User: What surface does this nanobody cover on the PDZ domain of rat sorting nexin-27?

Target: VVRIVKSESGYGFNVRGQVSEGGQLRSINGELYAPLQHVSAVLPGGAADRAGVRKGDRILEVNGVNVEGATHKQVVDLIRAGEKELILTVLSVP

Starting nanobody: QLQLVESGGGLVQAGGSMRLSCAASGSIINVRVGWHRQAPGKQRELVAAITLFSTVYDDSVKGRFTISRDNTKNTVYLQMNSLKVEDTAVYYCARRNTGRPGSDYWGQGTQVTVSS

This is the structural model for those sequences.
Amino acid sequence: VVRIVKSESGYGFNVRGQVSEGGQLRSINGELYAPLQHVSAVLPGGAADRAGVRKGDRILEVNGVNVEGATHKQVVDLIRAGEKELILTVLSVP
Amino acid sequence: QLQLVESGGGLVQAGGSMRLSCAASGSIINVRVGWHRQAPGKQRELVAAITLFSTVYDDSVKGRFTISRDNTKNTVYLQMNSLKVEDTAVYYCARRNTGRPGSDYWGQGTQVTVSS
Repeated sequence: VVRIVKSESGYGFNVRGQVSEGGQLRSINGELYAPLQHVSAVLPGGAADRAGVRKGDRILEVNGVNVEGATHKQVVDLIRAGEKELILTVLSVP
Repeated sequence: QLQLVESGGGLVQAGGSMRLSCAASGSIINVRVGWHRQAPGKQRELVAAITLFSTVYDDSVKGRFTISRDNTKNTVYLQMNSLKVEDTAVYYCARRNTGRPGSDYWGQGTQVTVSS
């Protein structure tokens, strides 16, 4: 679980993943998941970087909500629903 | 602390049906809840999982098992149809978060025995 407080440059990371429902299931760390959005970029020195978020991390929960199988828009909307802070649960992929 | 209690297991003849229930002590709408099973001498394996946005099934049960939930009762169900002898196992309800090791909650398990 990672807590990220919004800075002048925002949270400092980008998200990429499926735009629509129904993507292929993936095995992550020995467990089968519906598609997850992932961290596609992390601003060096930004809020997410300082909190330990890494490129390639799969986003499992946003502000306590499991987002497995969610579309990109659904995940971005949940991220933006918080005004000043964001709590992520991520799965790191080796 | 979330508590999970399984019920509904028992003895059933091959080809039969059975419905398992997993009652949670708190809201489960925003979390992943899954059914896992463990046959004697084998590792525990995922059977099915449900989240707000999706359901997931192991290939061995797809088309035969259906996971569902009733959020007003904080209960997750596993409807098992066309049961086979190889479905014999202890079935566990679990709230797992593999992104936070050590945060998993498991029920005590319910035995399902499928006889030929």

Advisor: It covers a patch of strands and loops, plus the edge of a helix. The target offers acidic side chains at E31, E61 and E68, exposed backbone at L32, N66 and E68, and hydrophobic surface around L25, V67 and A70. All structures and binding effects here are inferred by computation rather than measured. Numbering runs sequentially along each chain, without an antibody scheme.

User: What does S54N do in the binder's CDR2?

Advisor: It leaves predicted binding about the same, so the starting design remains the current lead. Serine hydrogen-bonds to the backbone of target E68, whereas asparagine rests against target G22 and G69, apparently an even trade.

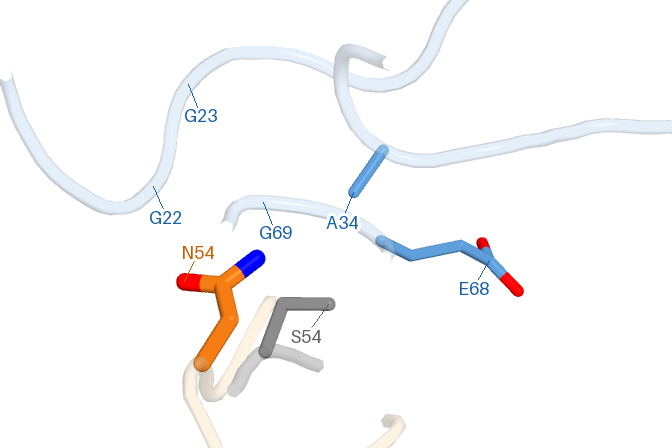
S54N beside target G22, E68 and G69, with the old side chain gray, the new one orange and target residues blue. The close-ups each come from a single predicted structure, whose polar contacts are dashed; the text goes by what most predictions agree on, which may be fewer bonds.

User: What about D104Y in CDR3?

Advisor: It is expected to enhance affinity greatly and becomes the current lead. Aspartate makes no lasting contact, while tyrosine lies against target E31 and hydrogen-bonds to it. Removing a negative charge near that glutamate may also help.

Elsewhere, binder F53 reaches target L78, binder R96 bonds to the backbone of target L32, and binder P101 meets target L60. These contacts also appear with S54N, without benefit, so the change at 104 itself is the likelier cause.

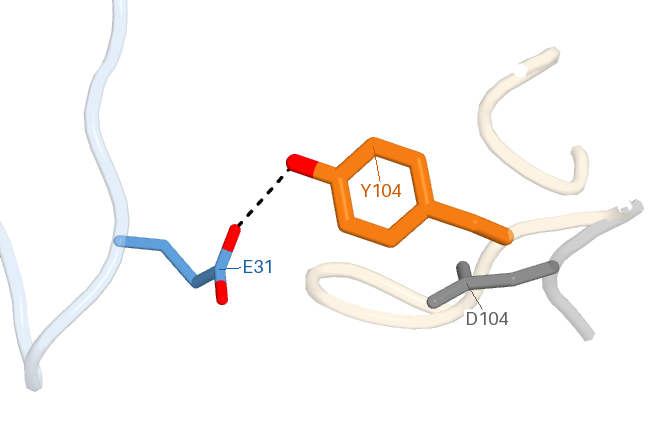
D104Y beside target E31, with the old binder laid onto the new pose.

User: With Y104 carried forward, how does F53K fare?

Advisor: It is predicted to weaken binding sharply. The CDR2 phenylalanine sits against target V67, A70, Q74 and L78. Lysine keeps A70 and Q74 but loses V67 and L78, suggesting that a flexible, charged chain is a poor substitute for a ring on this largely hydrophobic patch.

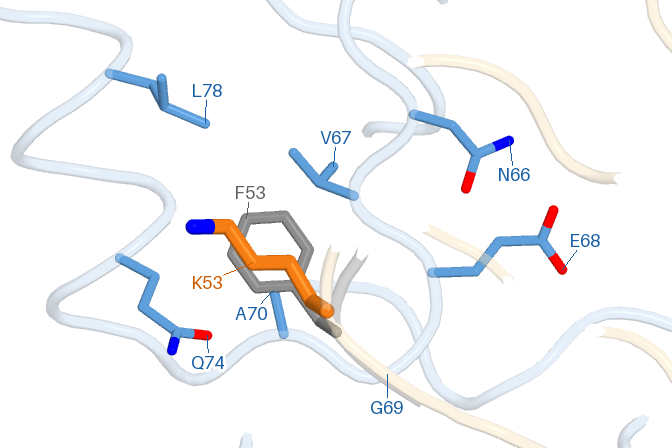
F53K with target V67, A70, Q74 and L78.

User: And R32M together with T98K?

Advisor: The pair underperforms the current lead in silico. In CDR1, R32 forms a salt bridge with target E68 and bonds to the backbone of target L32; methionine merely leans on E68. In CDR3, lysine gains a hydrogen bond to the backbone of target G64, which threonine only grazes. Binder S54, R96 and Y104 also lose polar contacts. These losses plausibly outweigh the gain, though this round cannot separate the mutations.

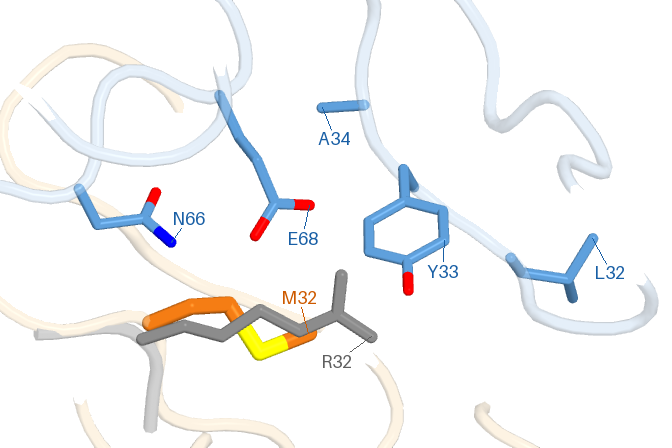
R32M with target L32, Y33 and E68.

User: What happens with P101M?

Advisor: This mutation is predicted to destabilize the complex. The CDR3 proline nestles against target strand residues L60, T89 and L91. Methionine leaves that patch and only brushes target Y33, so hydrophobicity alone seems insufficient.

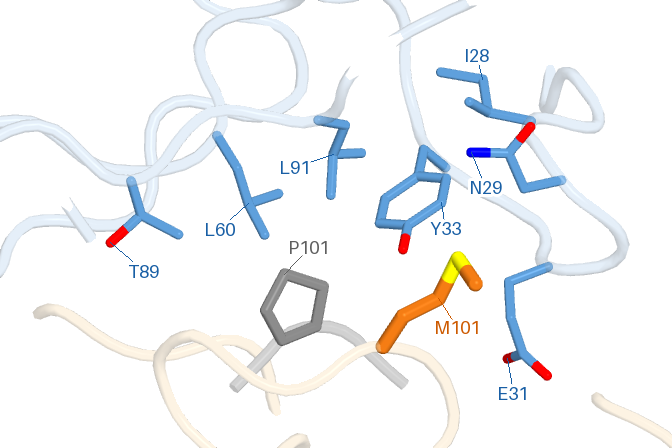
P101M with target Y33, L60, T89 and L91.

User: How about T98V with S103A?

Advisor: Expected affinity is essentially unchanged, and neither is kept. Valine settles against target E61, which threonine only skims, while binder position 103 has no stable contact as serine or alanine. Neither hydroxyl appears important.

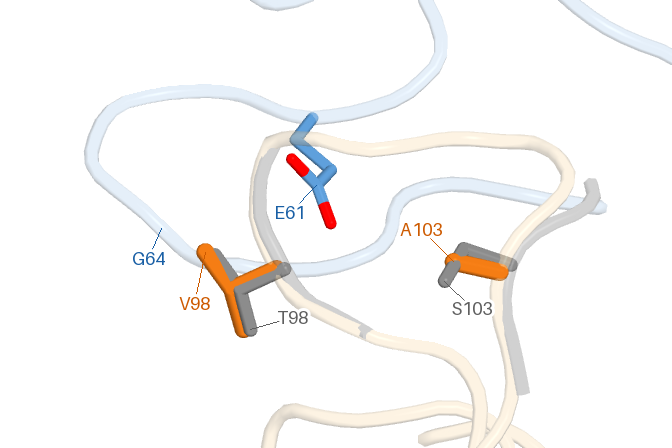
T98V and S103A with target E61 and G64.

User: What do V56A and G102S do together?

Advisor: They perform about as well as the current lead in silico and are not carried forward. In CDR2, the shorter alanine keeps target L25 but loses A34. Binder position 102 stays at the fringe of target E31 either way. The salt bridge from binder R96 to target E31 disappears at no evident net cost.

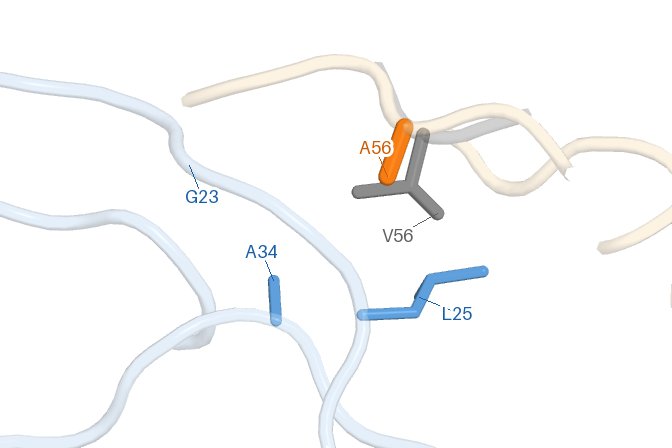
V56A with target G23, L25 and A34.

User: And P101W?

Advisor: Tryptophan is expected to reduce affinity. It retains target L91 but gives up L60 and T89. Together with the methionine result, this suggests that proline's compact shape, or its restraint on the loop, suits the patch better than a larger side chain.

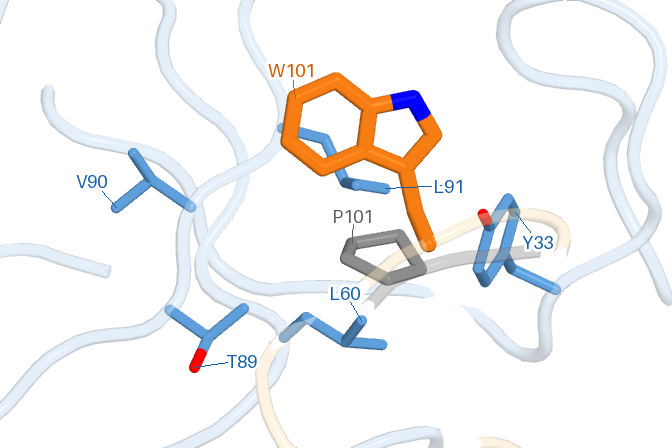
P101W with target L60, T89 and L91.

User: What comes of T51L plus F53R?

Advisor: This variant underperforms severely in silico. In the current lead, T51 hydrogen-bonds to the backbone of target E68 and F53 covers the neighbouring hydrophobic patch. The variant cannot be placed reliably, so its contacts are unknown. Losing the hydroxyl and swapping the ring for a charge could both contribute.

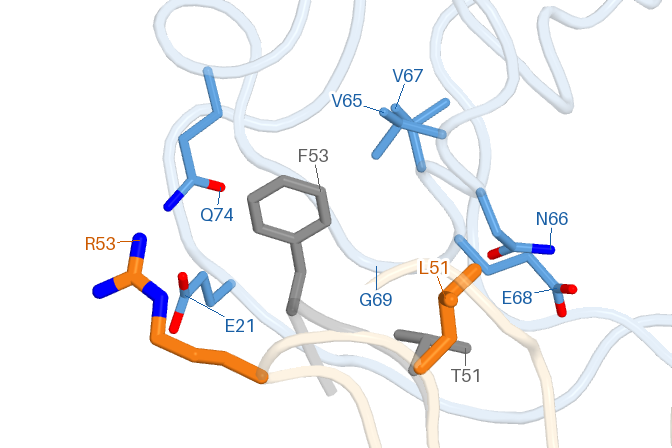
T51L and F53R near target V67, E68 and Q74, with the variant laid onto the earlier design's pose.

User: How does V56D compare?

Advisor: It is predicted to weaken binding. Aspartate still meets target L25 but loses A34, and binder R96 loses its bridge to target E31. The alanine-containing variant tolerates both losses, so a likelier cause is the charge beside hydrophobic L25, which also loses contact with binder framework residue L46.

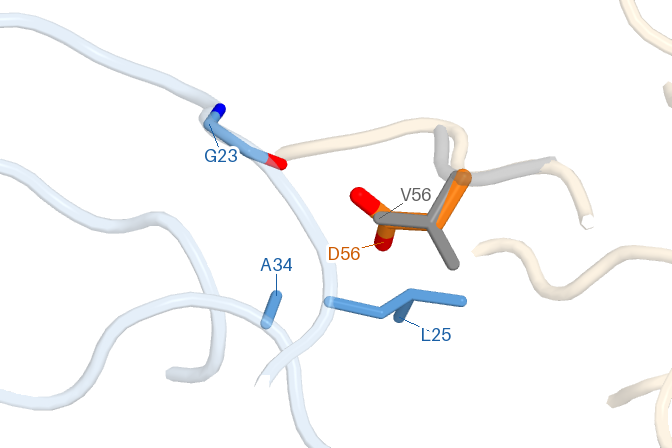
V56D with target G23, L25 and A34.

User: What does T98P do?

Advisor: Predicted stability of the complex hardly moves, and the current lead stands. Threonine grazes target E61 and G64, and proline grazes only E61, consistent with a peripheral position.

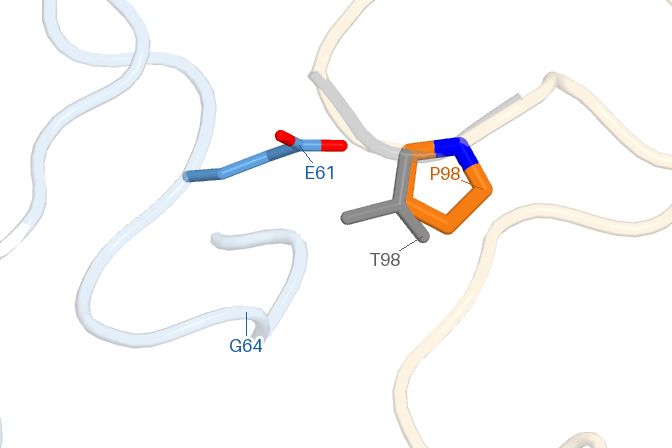
T98P with target E61 and G64.

User: And V56A on its own?

Advisor: It makes no appreciable difference to expected affinity, so valine stays. Again target L25 remains in contact, while target A34 and the bridge from binder R96 to target E31 are lost. A small nonpolar residue seems sufficient, supporting charge as the problem with aspartate.

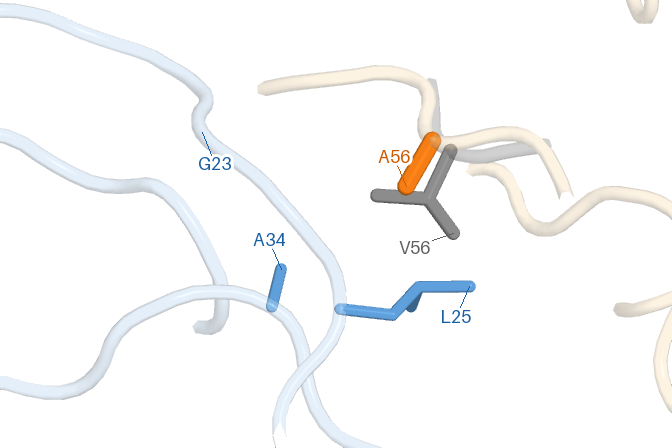
V56A beside target G23, L25 and A34.

User: What about R32G with F53Y?

Advisor: Together they are predicted to destabilize the complex. Glycine forfeits arginine's bonds to target E68 and L32 and scarcely reaches N66. Tyrosine preserves target V67, A70 and Q74 but loses L78. Either mutation could be responsible.

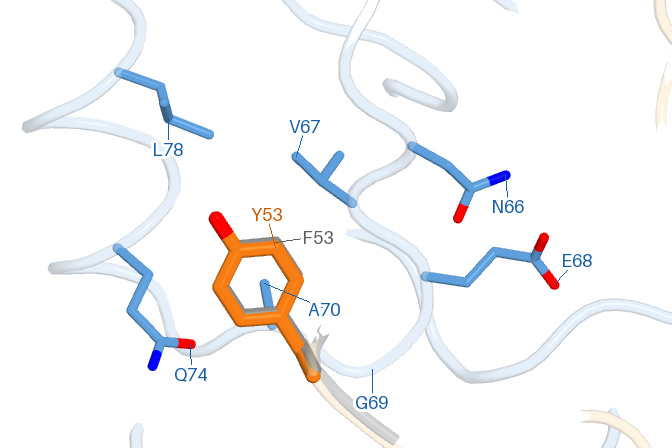
F53Y with target V67, A70, Q74 and L78.

User: How does R32Y fare?

Advisor: It is expected to reduce affinity. Tyrosine lies against target E68 but replaces neither the salt bridge nor the bond to the backbone of target L32, and binder R96 loses its bridge to target E31. This single mutation suggests that arginine's charge and hydrogen bonding matter more than bulk.

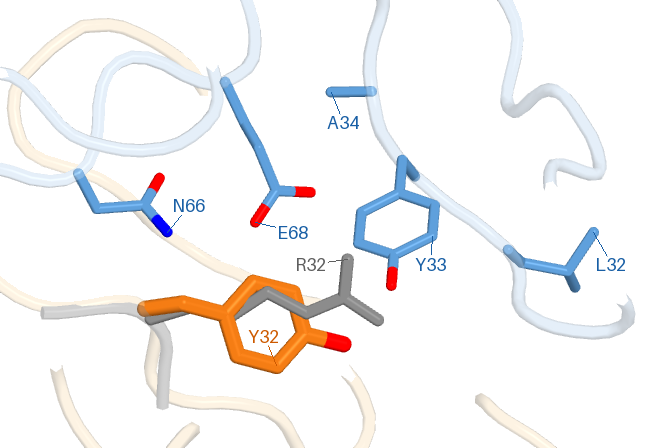
R32Y with target L32, Y33 and E68.

User: What happens with S54A and N97A?

Advisor: The pair is predicted to strengthen binding, and both join the current lead. A54 trades serine's bond to the backbone of target E68 for a close fit against target G22. In CDR3, position 97 only brushes target E61 before and after. Shedding polar groups that are costly to strip of water might help, but neither mutation can be credited alone.

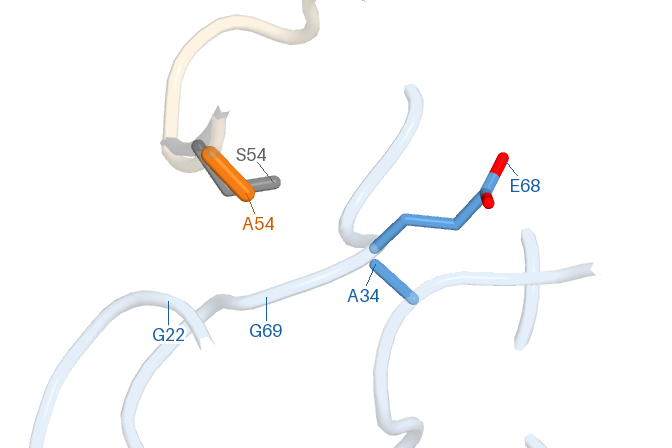
S54A with target G22, E68 and G69.

User: And V31H in CDR1?

Advisor: It outperforms the current lead in silico and takes its place. Valine lightly touches target N66, and histidine lightly touches G64 and N66. Such faint contacts do not explain the gain.

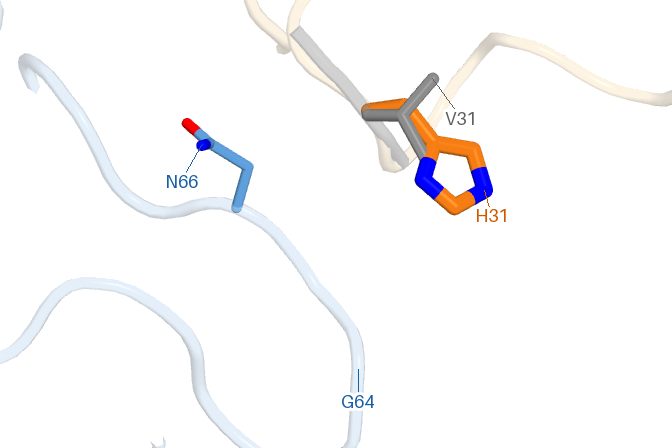
V31H with target G64 and N66.

User: What do R32T and D58F do?

Advisor: They are predicted to weaken binding. Threonine hydrogen-bonds to target N66 and E68, but lacks arginine's salt bridge and its bond to the backbone of target L32. In CDR2, phenylalanine rests on target L32, whereas aspartate only skims L25. Binder F53 also loses target E21 and G69, and binder A54 loses target G22. The result fits the other R32 replacements, although D58F may contribute.

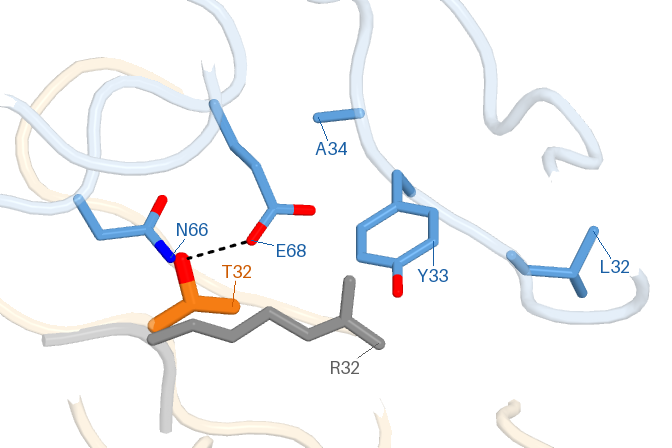
R32T with target L32, N66 and E68.

User: Which design comes out best overall?

Advisor: The one carrying V31H, S54A, N97A and D104Y. It far outperforms the start in silico, and its interface is modelled with confidence.

Sequence: QLQLVESGGGLVQAGGSMRLSCAASGSIINHRVGWHRQAPGKQRELVAAITLFATVYDDSVKGRFTISRDNTKNTVYLQMNSLKVEDTAVYYCARRATGRPGSYYWGQGTQVTVSS

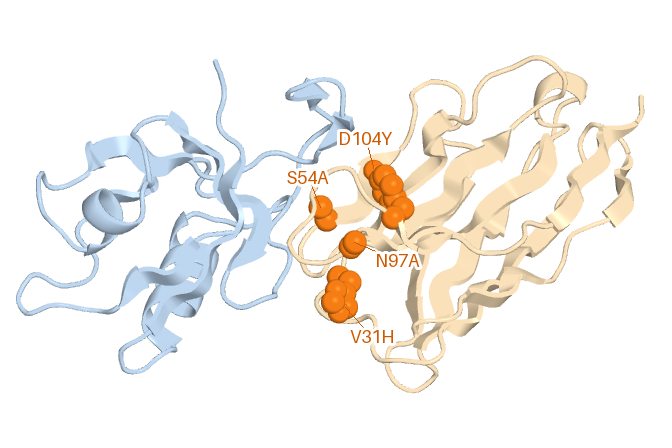
The whole final complex, with the target pale blue, the binder pale orange and side chains that differ from the start as orange spheres.

User: So what does this target want from a binder?

Advisor: The predictions favor positive charges and hydrogen-bond donors facing target E31 and E68. Binder R32 bridges to E68, R96 bridges to both, and Y104 bonds to E31. Target backbone provides further anchors, at N66 for binder N30, at E68 for binder T51, and at L32 for both arginines.

Around this polar centre, they favor well-fitted nonpolar binder residues: phenylalanine at 53 against target V67 and A70, proline at 101 against target L60, T89 and L91, and valine or alanine at 56 beside target L25. Histidine at binder 31 and the alanine pair at 54 and 97 are favored for less certain reasons, while position 98 tolerates valine or proline.

They argue against replacing binder R32, putting a positive charge at 53, placing aspartate at 56 or 104, or swapping P101 for a bulky side chain.